Fitting a minibinder to a Chishiuella LuxR-family regulator

How does a small protein grip a surface that mixes oily side chains, charges and exposed backbone? Nonpolar groups need close cover, while polar groups need partners to replace the water they lose. That is the problem posed by this site on a LuxR-family regulatory protein from Chishuiella, addressed here with a 93-residue minibinder.

Target sequence: MEVELSPKEIQVARLLAKGLSHQEVADKIHRSKRTVESHVRSIYDKTSIKRRLGALTLWFIQSPYNIAV

Starting binder: HVKVKIEVNKDEELASAIVVLRDDKGRKIAIYIERKKKTGKFAARVVNIPGSEIKRAKNAKELVKVLKTIALESAGIKLSKRDASKIVKALEQ

Structure prediction before any mutation:
């Protein structure tokens, strides 16, 4: 995959892939839900994945950004 | 000559970065790096070349060596020790 996510977008994608809601992500990163939803929109735009349950999780697990340190 | 662009994000558990290296010959590599704050350990992977493997480093000194190796082996880019050290320091701040 040759997708250029920012580090903040990667952080958001990872949390969503763990099953957090947008509000839970917002609380964890200390940002508003609106800001998180803007990141989510950008992630979907950049990755072109479908907005379906589990699609983001599967994409992230298979992505080059899933590098468990 | 190598241009280095670093974008960093930090949360309670991780410092992470996207690093873009460009040389005078038009070669480019993008590296995603994480540092786990609790252990000080690092992992890195090239994200703009399919099939790249995860490389790990137990400390900052090792990551400097790993980044230089990644840049050379993946893209033929000679990353200086000074620039590699700047990347590592950005993850530790």
């Amino acid at each position: 995959m040759e997708v250029e996510l920012s580090p903040k977008e990667i952080q958001v994608a990872r949390l969503l892939a763990k099953g957090l809601s947008h509000q839970e992500v917002a609380d964890k990163i200390h940002r508003s839900k609106r800001t998180v939803e803007s990141h989510v929109r950008s992630i979907y735009d950049k990755t072109s994945i479908k907005r379906r349950l589990g699609a983001l999780t599967l994409w992230f697990i298979q992505s080059p950004y899933n590098i468990a340190v | 000559h190598v241009k280095v662009k670093i974008e960093v994000n930090k949360d309670e558990e991780l410092a992470s970065a996207i690093v873009v290296l460009r040389d005078d010959k038009g070669r480019k590599i993008a590296i995603y790096i994480e540092r786990k704050k609790k252990t000080g350990k690092f992992a890195a992977r090239v994200v703009n070349i399919p099939g790249s493997e995860i490389k790990r480093a137990k400390n900052a000194k090792e990551l400097v060596k790993v980044l230089k190796t990644i840049a050379l082996e993946s893209a033929g880019i000679k990353l200086s020790k000074r620039d590699a050290s700047k990347i590592v320091k950005a993850l530790e701040q």

All structures and binding effects here are computed rather than measured, and could be mistaken. Each trial mutates the binder and is compared with the best design so far.

What does lysine 28 to arginine do to binding? The lysine forms a salt bridge with the target's Glu4.

Result: Predicted binding strengthens, and the mutation is kept. Arginine makes the same bridge, and its broad, flat charged group may meet the carboxylate more comfortably.

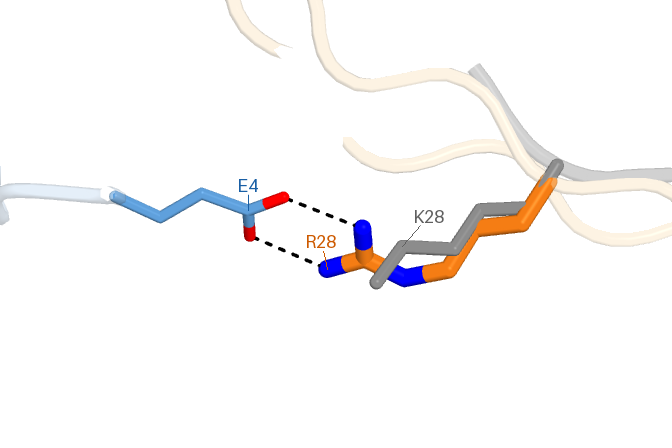
Lysine 28 to arginine beside Glu4, with the old side chain gray, the new one orange and the target blue. Dashes in these pictures mark polar contacts in a single prediction; the discussion ignores those that don't recur across predictions.

Should valine 47 to tryptophan go into affinity maturation? This loop valine rests against the target's Pro64 and Tyr65.

Result: No, it is predicted to undermine binding badly. The variant has no reliable docked position, so its contacts are unknown. The double ring is probably too bulky here.

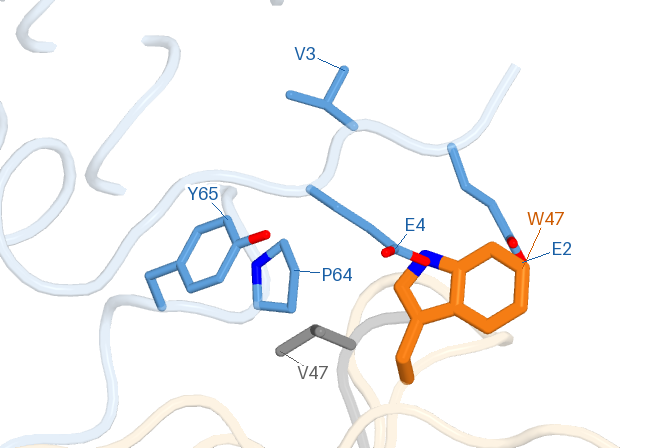
Valine 47 to tryptophan, overlaid on the earlier pose near target Glu2, Glu4, Pro64 and Tyr65.

Does pairing alanine 43 to phenylalanine with arginine 45 to serine help or harm? The alanine touches the target's Ile67 and Val69, the arginine its Pro64 and Ile67.

Result: It harms predicted binding severely, leaving the binder's placement uncertain. Crowding at 43 or lost reach at 45 could be responsible.

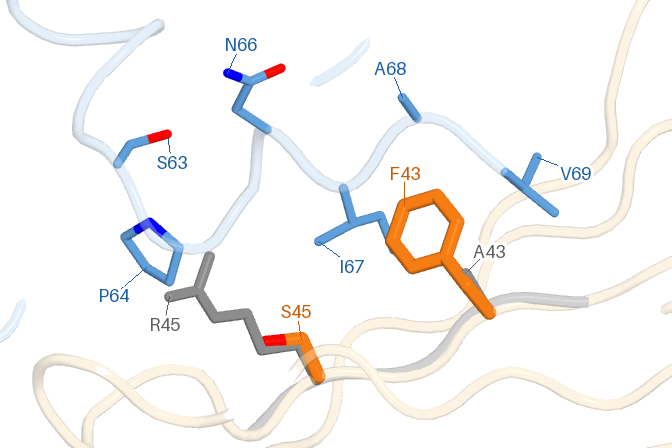
Alanine 43 to phenylalanine and arginine 45 to serine, overlaid on the earlier pose near target Pro64, Ile67 and Val69.

Should we worry about isoleucine 18 to valine together with alanine 30 to valine? The isoleucine lies against the target's Pro7 and Ile10, while the alanine grazes its Glu4.

Result: No, binding is expected to improve, and both are carried forward. Val18 keeps Pro7 but gives up Ile10, and Val30 still only grazes Glu4. Contacts do not explain the gain. Valine suits strands, which may help, but neither mutation can be credited alone.

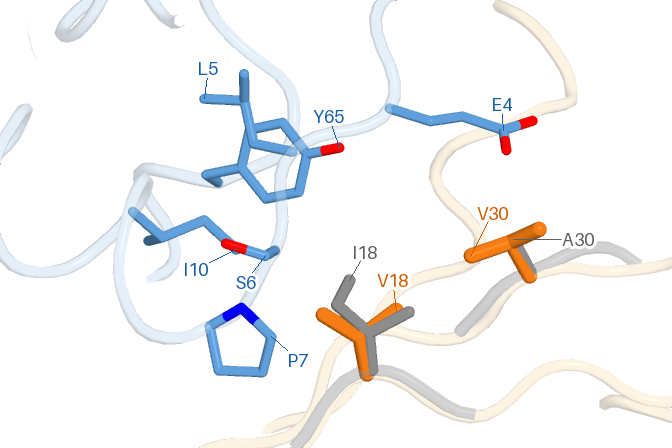
Isoleucine 18 to valine and alanine 30 to valine near target Glu4, Pro7 and Ile10.

Is binding preserved with glutamate 7 to histidine plus tyrosine 32 to methionine? The glutamate leans on the target's Pro7. The tyrosine covers its Ile10, Tyr65 and Ile67 and hydrogen-bonds to its Arg14.

Result: No, predicted binding falls sharply. His7 keeps Pro7 and adds a backbone hydrogen bond to the target's Gln11, but Met32 loses Ile67 and Arg14. The binder's Val18 reaches Ile10, while its Asn9 lets go of the target's Pro7 and Lys8. The combined losses probably outweigh the gains.

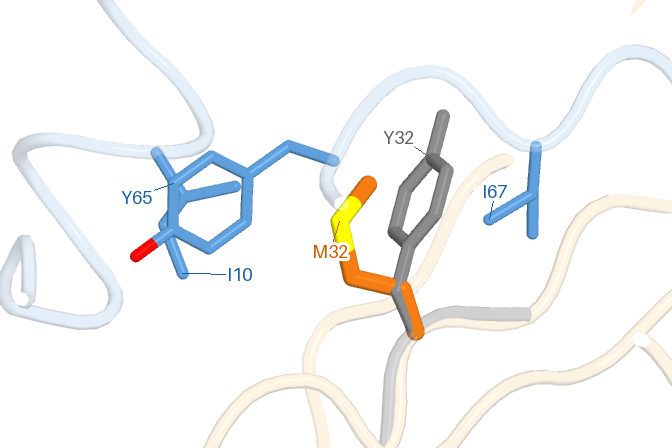
Tyrosine 32 to methionine near target Ile10, Tyr65 and Ile67, with the old binder overlaid on the new pose.

True or false: valine 18 to alanine with arginine 35 to lysine would impair recognition? The valine sits on the target's Pro7, and the arginine barely reaches its Val69.

Result: True, according to the prediction. Both contacts persist. Alanine may fill the space too thinly, although the lysine could also contribute.

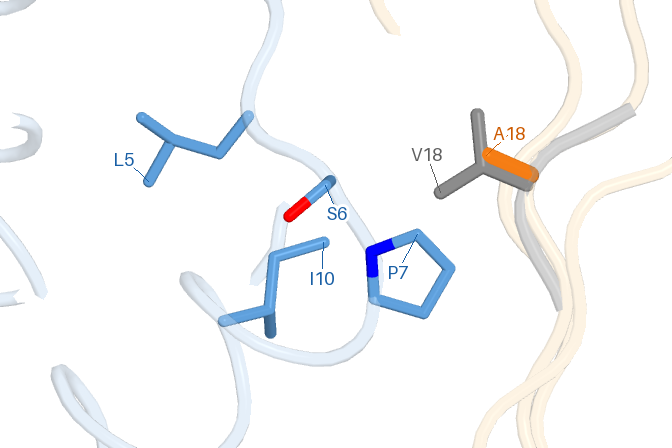
Valine 18 to alanine near target Leu5, Pro7 and Ile10.

How does isoleucine 54 to histidine affect binding? This loop residue nestles against the target's Ile67.

Result: Modelled binding weakens. Histidine still touches Ile67, but a polar ring is probably a poorer partner for pure hydrocarbon.

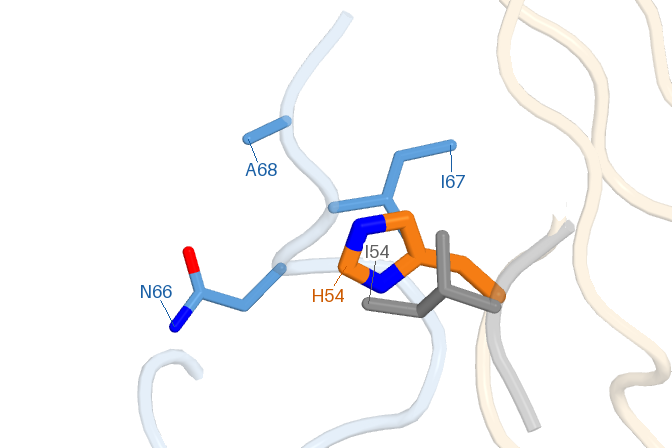
Isoleucine 54 to histidine beside target Asn66, Ile67 and Ala68.

Does lysine 36 to phenylalanine belong in a maturation round? The lysine lies along the target's Val69.

Result: No, it lowers predicted binding. The ring only brushes Val69, the binder's Glu34 and Ala43 lose that residue too, and its Arg56 loses a hydrogen bond to the target's Ala68 backbone. A flexible chain seems to accommodate this tail better.

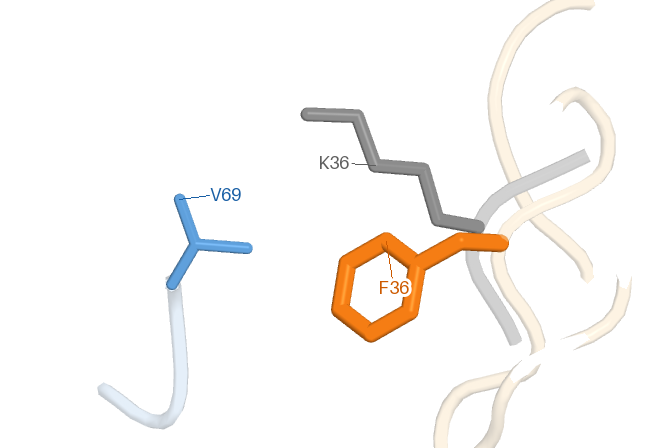
Lysine 36 to phenylalanine beside target Val69.

Does serine 52 to alanine help or harm? This loop serine has no lasting contact with the target.

Result: Neither, really, in the prediction, so serine stays. Alanine makes no steady contact either.

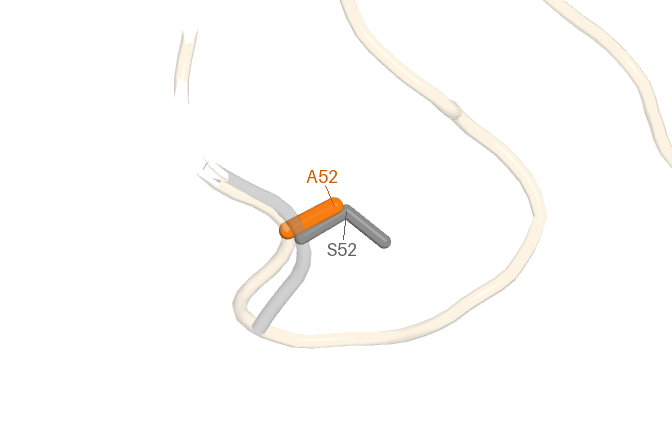
Serine 52 to alanine, with no target residue close enough to show.

Is arginine 45 to glutamine cause for concern? In the best design so far, the arginine lies across the target's Pro64 and Ile67 and hydrogen-bonds to its Ser63 and Pro64 backbone.

Result: Yes, binding is predicted to worsen greatly, and no convincing complex emerges. Glutamine, like the earlier serine, is shorter and uncharged, so reach and charge may both matter.

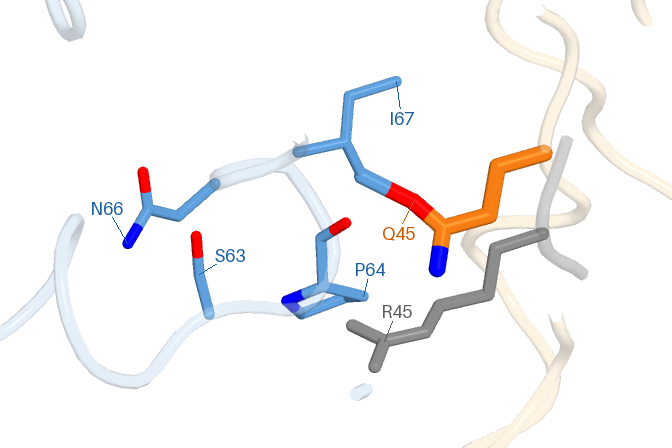
Arginine 45 to glutamine near target Ser63, Pro64 and Ile67.

Does binding survive alanine 43 to phenylalanine on its own? The alanine's methyl group meets the target's Ile67 and Val69.

Result: Predicted binding is reduced. The ring keeps those contacts but apparently crowds its neighbors: binder residues Glu34, Arg45 and Arg56 lose their holds on Val69, Ile67 and Ala68, respectively. The steeper fall in the earlier pair suggests that serine 45 added damage.

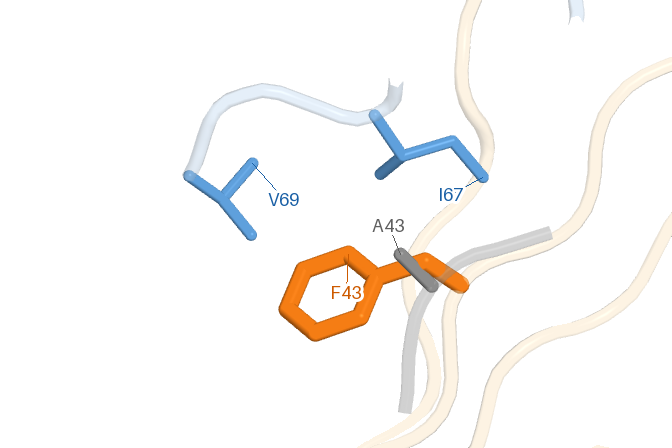
Alanine 43 to phenylalanine against target Ile67 and Val69.

Is it true that valine 18 to glutamine would impair recognition? The valine contacts the target's Pro7.

Result: True, and the predicted loss is large. Glutamine retains Pro7 and even hydrogen-bonds to the target's Leu5 backbone. That bond may not repay the cost of stripping water from an amide in a nonpolar spot.

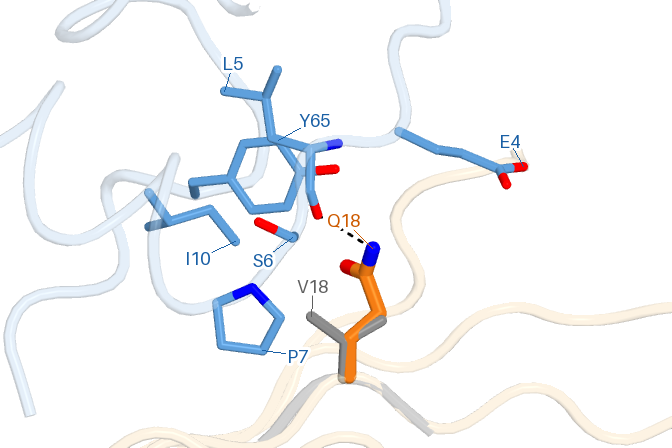
Valine 18 to glutamine near target Leu5, Pro7 and Ile10.

What do aspartate 11 to tyrosine and lysine 41 to serine do together? The aspartate hydrogen-bonds to the target's Gln11, and the lysine skims its Val69.

Result: They weaken computed binding. Tyr11 trades the hydrogen bond for packing against the target's Gln11, Lys28 and Ile29, while Ser41 still skims Val69. The trade may be a poor one, but the mutations are not separated.

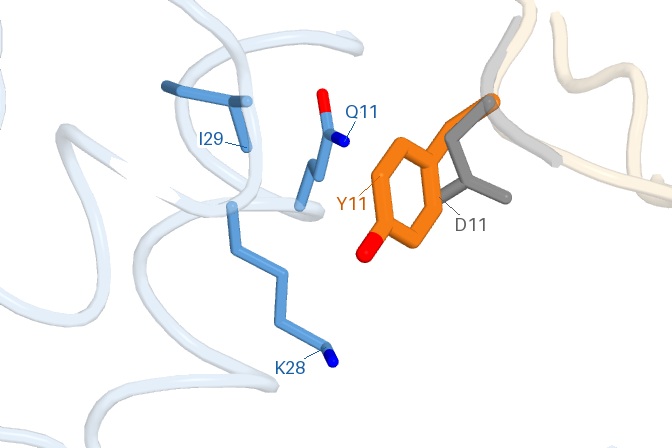
Aspartate 11 to tyrosine beside target Gln11, Lys28 and Ile29.

Should serine 16 to threonine join the maturation round? The serine only just reaches the target's Pro7.

Result: Yes, it boosts predicted binding and is kept. The contact remains marginal, so it offers little explanation. Threonine's branched side chain may steady the strand.

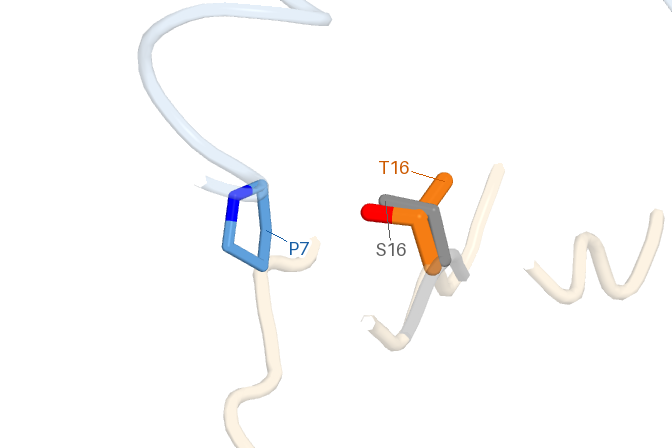
Serine 16 to threonine near target Pro7.

Does tyrosine 32 to methionine help or harm by itself? The tyrosine spans the target's Ile10, Tyr65 and Ile67 and hydrogen-bonds to its Arg14.

Result: It harms predicted binding. Methionine keeps the packing but loses the Arg14 bond, a likely cause. Elsewhere, binder Thr16 settles onto target Pro7 and Ile10, binder Arg45 bonds to the Pro64 backbone, and binder Pro50 leaves target Glu2.

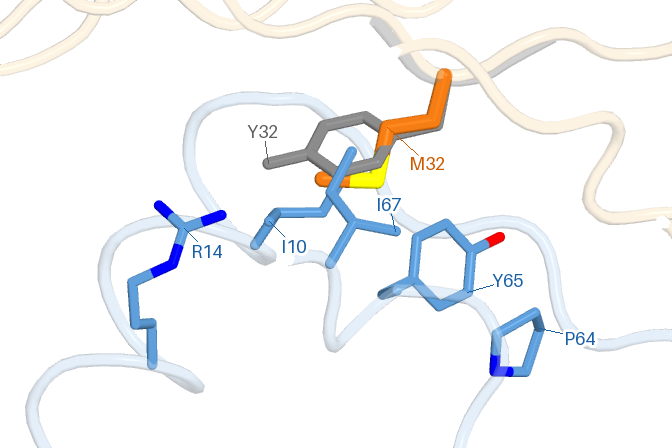
Tyrosine 32 to methionine among target Ile10, Arg14, Tyr65 and Ile67.

Might alanine 60 to glycine wreck binding? This helix residue has no persistent target contact.

Result: No, predicted binding is about unchanged, and alanine is retained. Glycine likewise stays clear of the target.

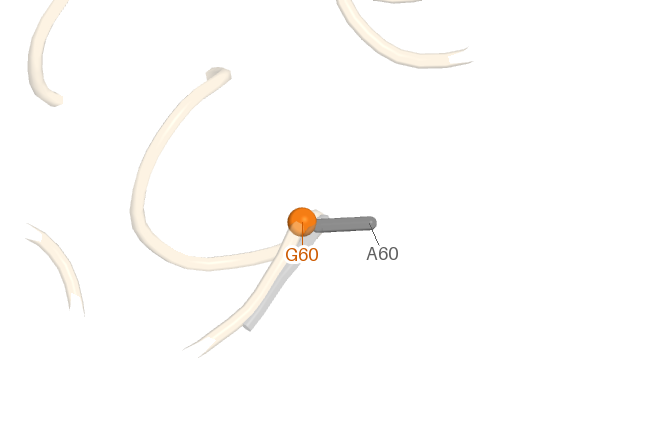
Alanine 60 to glycine, with no target residue near enough to draw.

The best design overall combines serine 16 to threonine, isoleucine 18 to valine, lysine 28 to arginine and alanine 30 to valine. It is predicted to bind far better than the starting design, with a confidently modelled interface.

Final binder: HVKVKIEVNKDEELATAVVVLRDDKGRRIVIYIERKKKTGKFAARVVNIPGSEIKRAKNAKELVKVLKTIALESAGIKLSKRDASKIVKALEQ

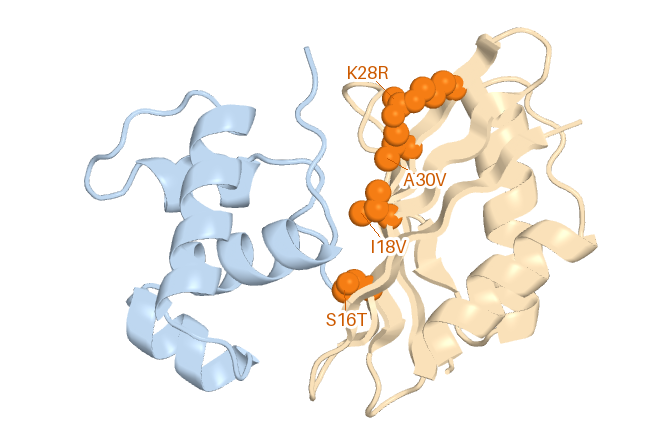
The final complex, with the target pale blue, the binder pale orange and the changed side chains as orange spheres.

What does this target want? Around its Pro7 and Ile10, the predictions favor a medium-sized nonpolar side chain at binder position 18, with threonine at 16 and valine at 30 nearby. Its polar residues are well served by the binder's Arg28 pairing with Glu4, Asn9 and Asp11 bonding to Gln11, and Tyr32 and Glu34 meeting Arg14. Tyrosine suits position 32 because it offers both a packing ring and a hydroxyl.

Along the target's tail, from Pro64 to Val69, the predictions favor compact Ala43 and Val47, nonpolar Ile54, and long, flexible Lys36 and Arg45, with Arg56 reaching the backbone. They argue against bulky rings at 36, 43 and 47, polar replacements at 18 and 54, and shortening Arg45.